# Substitutions in a minibinder against glycine cleavage system H protein

The binder covers a surface of glycine cleavage system H protein made of strands, neighbouring loops and a short helical stretch. Valines, alanines and a phenylalanine provide nonpolar patches, interspersed with aspartates and glutamates. The binder is a lysine-rich, helical chain of 89 residues.

Target sequence: MTTYYTAEHEWIRVEGDVGTVGITKFAAEKLGDVVFVELPDAGKKVKKEGDMAVVESVKAASDVYAPVSGDVVEANASIVDDPATVNADPEGGGWFVKLKLLNAGELSGLMDKAAYDKFCAEQ

Starting binder sequence: SSKKKKKLKKLQKKAFKYIKKSKEFQKALKKILKKSKKLSKKEVRKLFVEEMQKLQEKNPGIDKDFFLAIYYVMTKLLLKKIKLAKAAQ

In silico complex, binder last:
């Protein structure tokens, strides 16, 4: 139940060896209206900082990077069917994937909430 | 919720019918598909966003929620057409 943040505005909430991943409220607000989300299939392997998903808004298409290396165990069909959920609830129901973590040590390089808030304030 | 999900599906169905009858939106799909043969996936996504911005500017009478539904349906149509074009090779 610990949430970590990347400089690319991804979040990961870790419970055991599974992390739920999405984009932050800060990122969702900067993107504007999200109109399309492309998610990896279950079973795909992702690497820390590697390509994981694509989010398209009325303003831009942006890559979403994996916060840590892992195996995709679930992708959120709800945001594929209703991309506006990413704007409405980015850090809750707007989650992107669940990863089975390969190396929990990779979390040590990520920000906690306080560090992330400071990072965003200086942007 | 079931009520919100039904409303969204109805709006997407209306958007699909709108796109089918619109020469302007159909022309945009054909243009993007043609150019996609020479572009990377990332470049195609960028082109699509730019074309949808132009279509929105040309159609200010379309309300926001309906245009977002059009955008969603346009994306799915484009991806299907690219997939079918690859399968035909």
């Amino acid at each position: 139940m610990t949430t970590y943040y990347t400089a690319e505005h991804e979040w990961i909430r870790v419970e055991g060896d599974v992390g739920t991943v999405g984009i932050t409220k800060f990122a969702a607000e900067k993107l504007g209206d999200v109109v399309f989300v492309e998610l990896p299939d279950a079973g795909k392997k992702v690497k820390k900082e590697g390509d994981m998903a694509v989010v398209e808004s009325v303003k831009a298409a942006s890559d979403v990077y994996a916060p840590v290396s892992g195996d995709v165990v679930e992708a959120n069909a709800s945001i594929v069917d209703d991309p506006a959920t990413v704007n409405a609830d980015p850090e809750g129901g707007g989650w992107f994937v669940k990863l089975k973590l390969l190396n929990a040590g990779e979390l040590s390089g990520l920000m906690d909430k306080a560090a992330y808030d400071k990072f965003c304030a200086e942007q | 919720s079931s009520k919100k999900k039904k409303k969204l599906k109805k709006l997407q169905k209306k958007a699909f019918k709108y796109i089918k009858k619109s020469k302007e939106f159909q022309k945009a799909l054909k243009k993007i598909l043609k150019k996609s043969k020479k572009l990377s996936k990332k470049e195609v996504r960028k082109l699509f966003v730019e074309e949808m911005q132009k279509l929105q500017e040309k159609n200010p009478g379309i309300d926001k929620d309906f245009f977002l539904a059009i955008y969603y349906v346009m994306t799915k149509l484009l991806l299907k057409k690219i997939k079918l074009a690859k399968a035909a090779q």

Initially, binder helix 3 lies against target V54, V58, A60 and A61, with salt bridges to E38 and D63. Helix 4 covers target D33, V35 and F36 and reaches V58, V80 and P83, while helix 1 meets D82.

All structures and binding effects described here are computed, not measured. Each mutant makes one substitution in the best design so far, and substitutions always refer to the binder.

## F48Y

Binder F48, in helix 3, grazes target E56. Tyrosine leaves predicted binding essentially unchanged, and the starting design is kept. The mutant cannot be placed reliably on the target, so any role for the added hydroxyl is unknown.

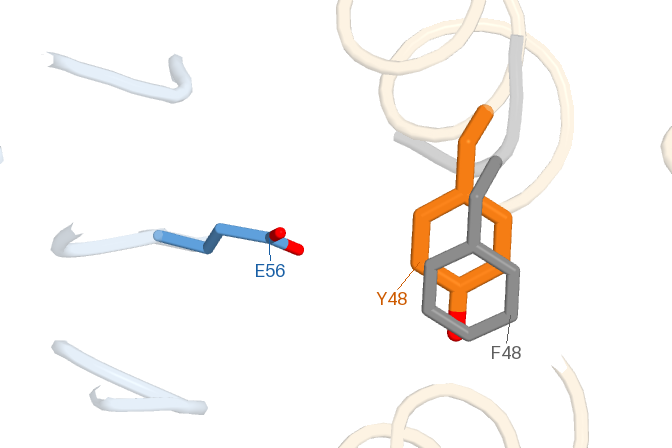
Binder F48Y beside target E56, with the old side chain in gray, the new one in orange and the target in blue. Here and below, any dashes link polar atoms that lie close in one sampled model; the text counts only contacts that most of the models share.

## L8I

In helix 1, binder L8 rests against target D82. The isoleucine mutant is inferior by the score. Its contacts are uncertain, but branching closer to the backbone may suit this helical site less well.

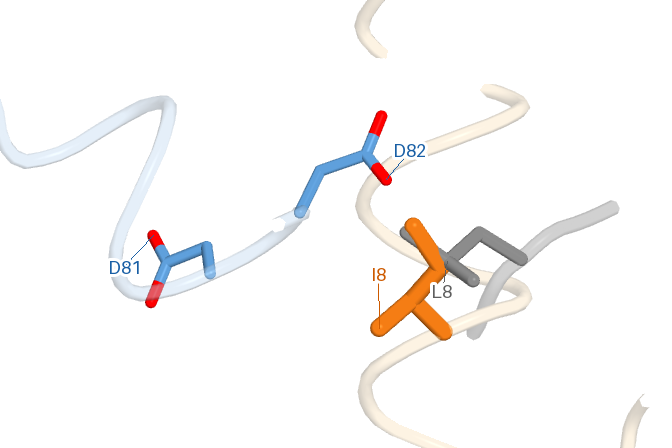
Binder L8I with target D81 and D82.

## R45T

Binder R45, in helix 3, lies against target V54 and A61 and forms a salt bridge with D63. With threonine, predicted affinity falls. No dependable pose emerges; a short, neutral side chain probably supplies neither the packing nor the charge pairing.

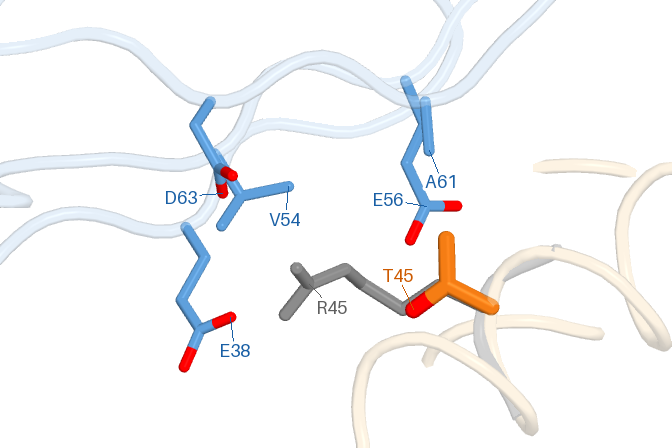
Binder R45T, laid onto the earlier design's pose, with target E38, V54, E56, A61 and D63.

## T75S

Binder T75, in helix 4, contacts target F36. The serine mutant is expected to be a weaker binder. Its placement is unresolved, although serine lacks a methyl group that may help cover the aromatic ring.

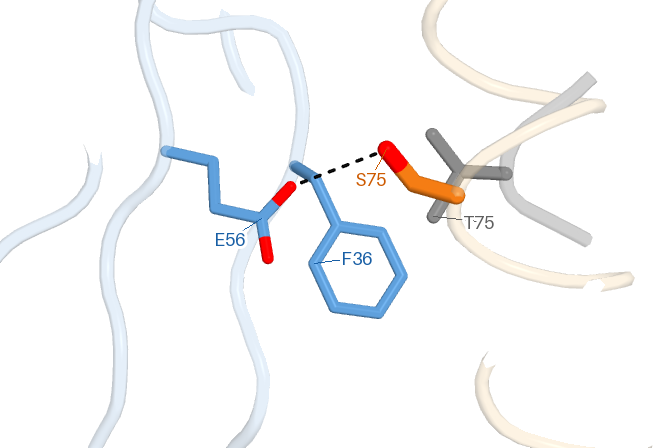
Binder T75S near target F36 and E56.

## K42A

Binder K42, in helix 3, makes only marginal contact with target D63. Alanine makes the design less likely to bind, by the model. The new interface is uncertain, but losing a positive charge could lessen attraction to this acidic surface even without close contact.

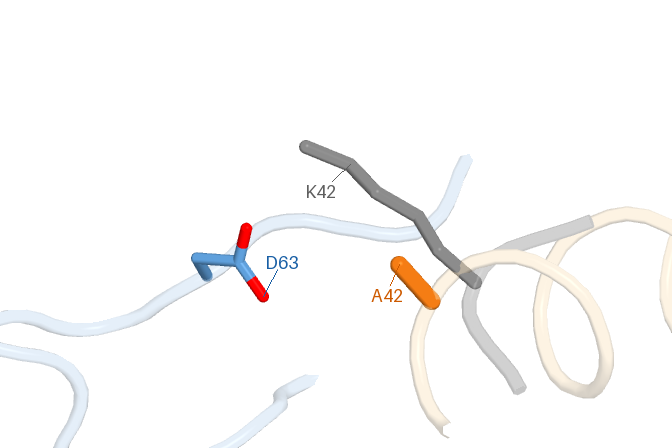
Binder K42A beside target D63.

## Q53G

From helix 3, binder Q53 hydrogen-bonds to the backbone of target V58. Predicted binding is reduced with glycine. The model gives no trustworthy arrangement; removing the side chain presumably costs that bond, and glycine may also loosen the helix.

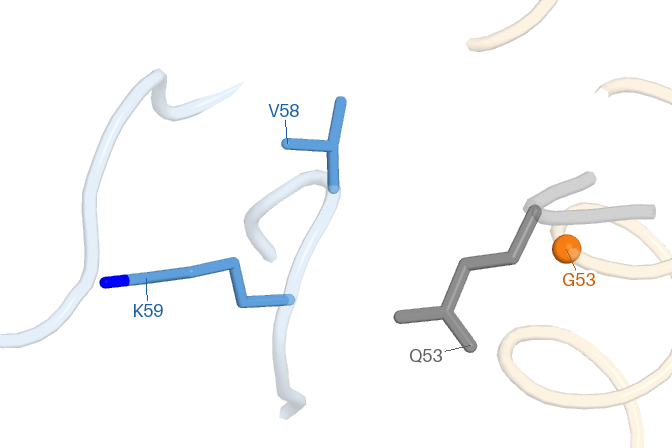
Binder Q53G with target V58 and K59.

## V49T

Binder V49, in helix 3, sits against target A60. Predicted affinity falls when it becomes threonine. The mutant's contacts cannot be assigned, but the two residues are similar in shape, which suggests that a hydroxyl is less welcome here than a methyl group.

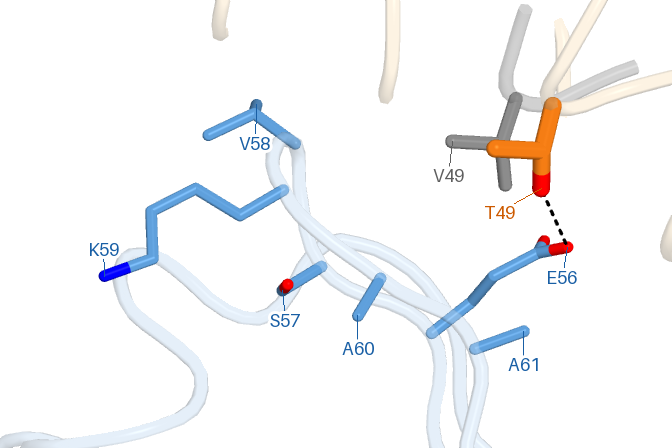
Binder V49T beside the target segment from E56 to A61.

## L68D

In helix 4, binder L68 leans on target D33. Aspartate gives a design that is inferior by the score. Its pose is doubtful; plausible causes are lost packing and repulsion between neighbouring carboxylates.

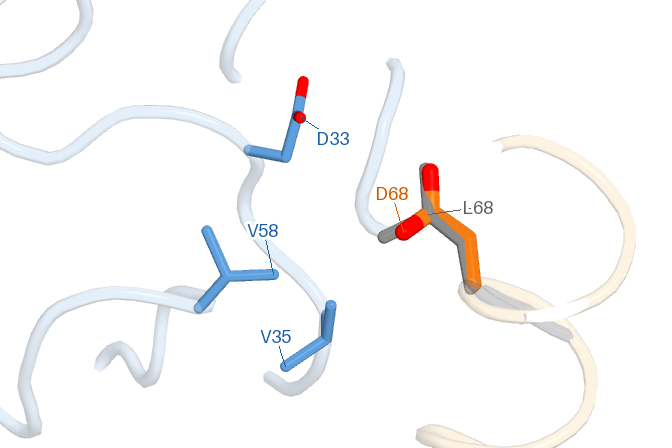
Binder L68D, superimposed on the earlier design's pose, with target D33, V35 and V58.

## Q53A

Alanine replaces binder Q53, the hydrogen-bond partner of the target V58 backbone. This mutant is expected to be a weaker binder. Its geometry is unsettled, but because alanine favors helices, loss of the polar side chain explains both this and the glycine result better than flexibility does.

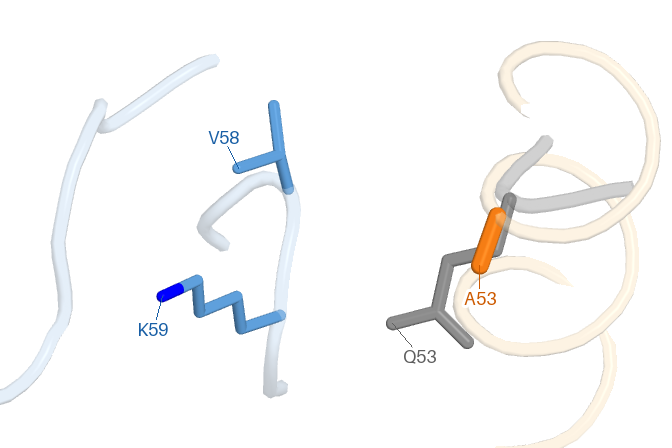
Binder Q53A near target V58 and K59.

## Q53V

Binder Q53, which reaches the backbone of target V58, now becomes valine. By the model, the mutant is less likely to bind. No reliable contacts are available, yet glycine, alanine and valine all lack glutamine's reach and amide, pointing to the hydrogen bond as their shared loss.

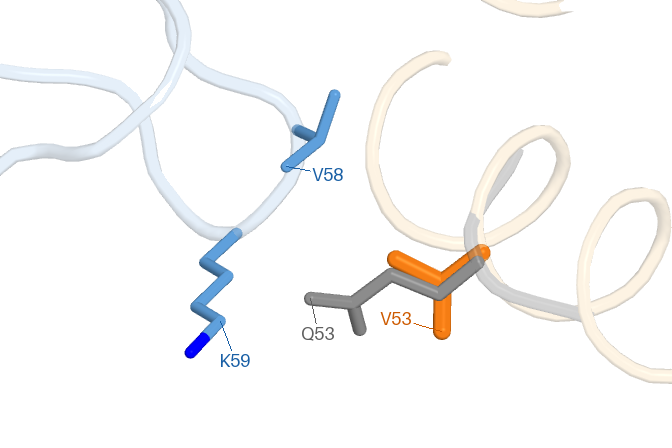
Binder Q53V alongside target V58 and K59.

## Q12G

Binder Q12, in helix 1, only brushes target D81. Glycine reduces predicted binding. The mutant has no well-defined placement, and so faint an original contact does not explain the result; destabilization of the helix is one possibility.

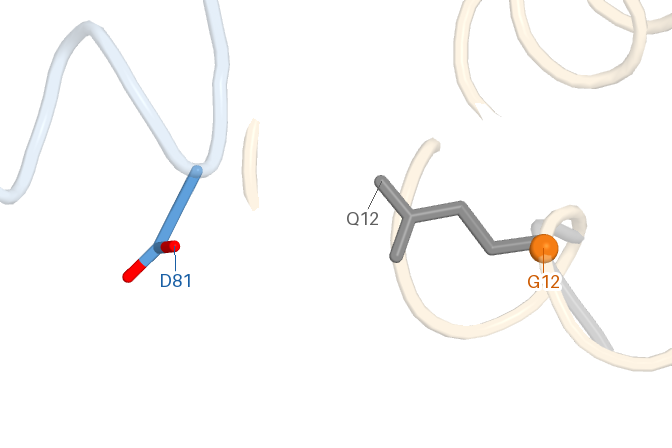
Binder Q12G, overlaid on the earlier design's pose, with target D81.

## Y71H

Binder Y71, in helix 4, lies against target V35 and V58. With histidine, predicted affinity rises sharply, and this mutant becomes the best design so far.

Binder H71 keeps the contact with target V35, gives up V58 and hydrogen-bonds to E56. Target E56 also gains a salt bridge from binder R45 and packing from binder T75, while R45 loses its contact with target V54. The smaller ring, whose nitrogens can donate a hydrogen bond, probably suits a site where a valine adjoins a carboxylate, and may let both helices settle around that glutamate.

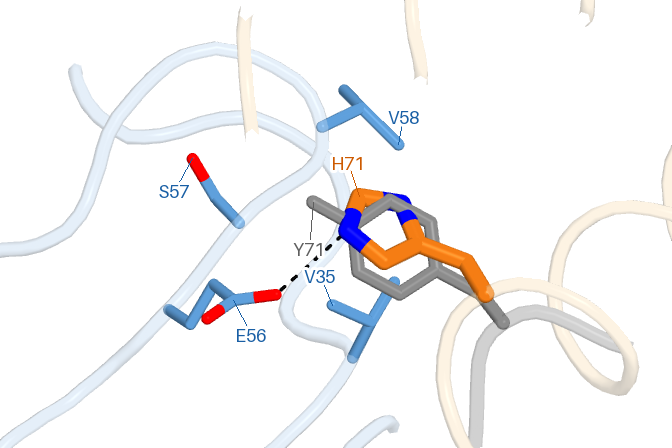
Binder Y71H with target V35, E56, S57 and V58.

## R45S

In the design carrying Y71H, binder R45 forms salt bridges with target E38 and E56. The serine mutant is far inferior by the score. It cannot be positioned with confidence; serine presumably lacks both the length and the charge to engage these glutamates.

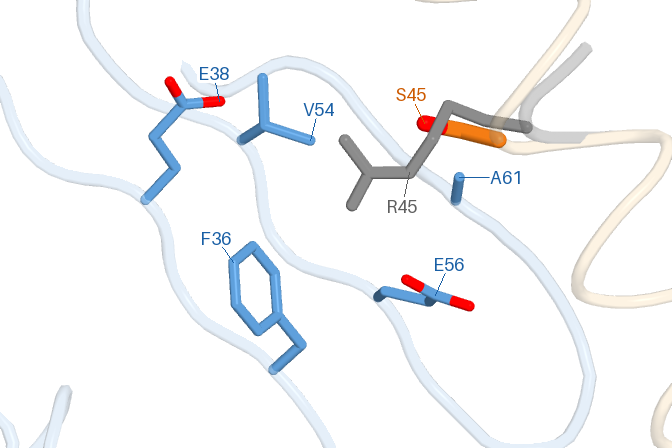
Binder R45S among target F36, E38, V54, E56 and A61.

## Y72H

In the best design so far, binder Y72 of helix 4 contacts target F36 and P83. The histidine mutant is expected to be a stronger binder, and the substitution is carried forward alongside Y71H.

Binder H72 stays against target P83, loses the F36 contact and hydrogen-bonds to the backbone of V35. Elsewhere, binder R45 settles against target V54 and A61. The compact polar ring may be better placed to reach the strand backbone while still covering the proline.

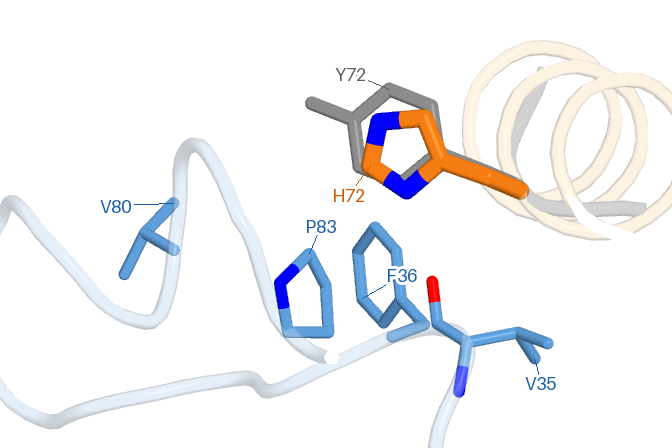
Binder Y72H with target V35, F36, V80 and P83.

## R45A

With both histidines present, binder R45 rests on target V54 and A61. Predicted affinity falls steeply with alanine. The resulting interface is unresolved. Threonine, serine and alanine all fare poorly here although arginine's partners vary between designs, which suggests that its long, charged side chain matters more than any particular salt bridge.

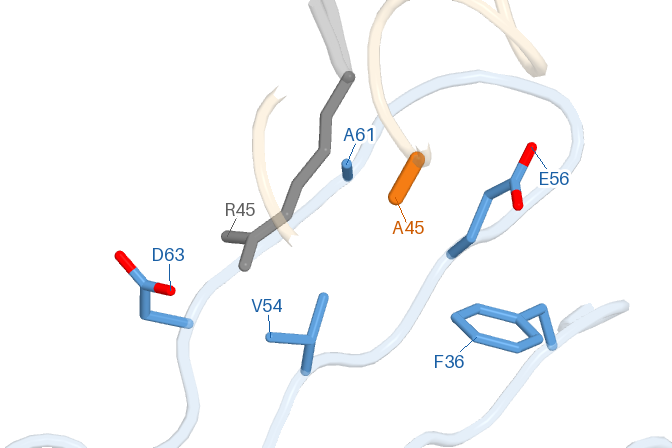
Binder R45A among target F36, V54, E56, A61 and D63.

## K76E

Binder K76, in helix 4, lies against target F36. Reversing its charge with glutamate leaves predicted binding about the same, and the substitution is not kept.

Binder E76 only skims target F36. Binder H72 gains contact with that ring and binder L79 with target E38, while binder R45 leaves target V54 and A61. These gains and losses may offset each other.

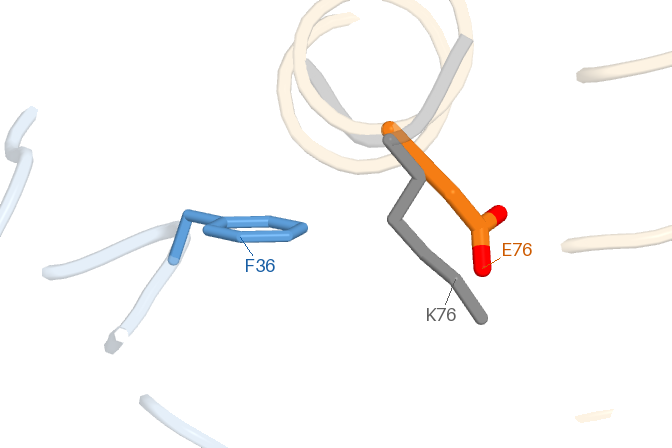
Binder K76E beside target F36.

## E57A

Binder E57, in helix 3, has no persistent contact with the target. The alanine mutant is comparable by the score and is not carried forward. Binder A57 likewise makes no lasting contact, which probably explains the tolerance. The salt bridge between binder K64 and target D33 disappears, suggesting that it is dispensable in this setting.

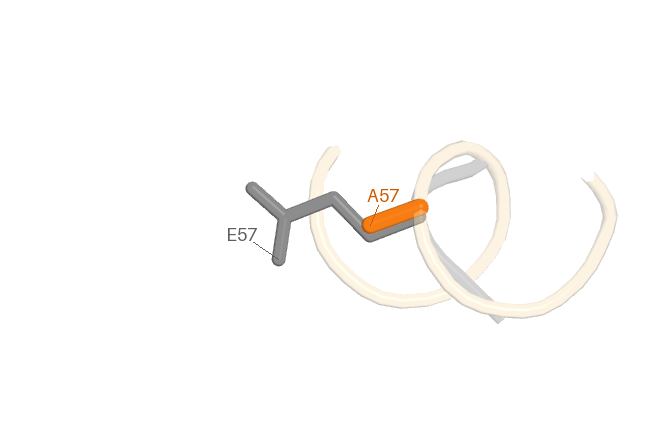
Binder E57A, with no target residue close enough to be drawn.

## The resulting design

The best design overall carries Y71H and Y72H. It is far superior to the starting design by the score, and its interface is predicted with confidence.

Final binder sequence: SSKKKKKLKKLQKKAFKYIKKSKEFQKALKKILKKSKKLSKKEVRKLFVEEMQKLQEKNPGIDKDFFLAIHHVMTKLLLKKIKLAKAAQ

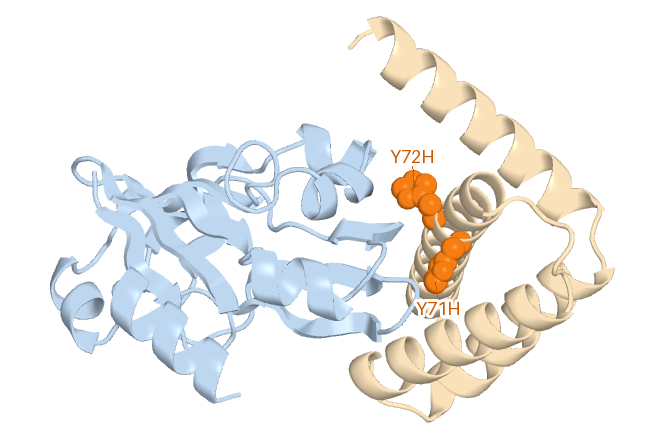
The whole final complex, with the target in pale blue, the binder in pale orange and the side chains that differ from the start as orange spheres.

## What this target wants from a binder

The predictions favor compact, hydrogen-bonding rings at binder positions 71 and 72. Histidine is preferred to tyrosine at both, with H71 engaging target E56 and H72 the backbone of target V35. Binder F48, V49 and T75 also gather around target E56, with T75 adding a hydrogen bond. Binder T75, K76 and L79 cover target F36.

On helix 3, the model favors a long, positive arginine at 45, a lysine at 42 that can pair with target D63, a nonpolar valine at 49 and a glutamine at 53 that reaches the backbone of target V58. Leucines at binder positions 8 and 68 rest against target D82 and D33, respectively.

The predictions argue most strongly against shortening binder R45. They also disfavor removing the amide at 53, the charge at 42 or the methyl at 75, and introducing isoleucine at 8, glycine at 12, threonine at 49 or aspartate at 68. Those mutants lack reliable poses, so the chemical explanations remain inferences. F48Y, K76E and E57A appear tolerated but bring no predicted gain.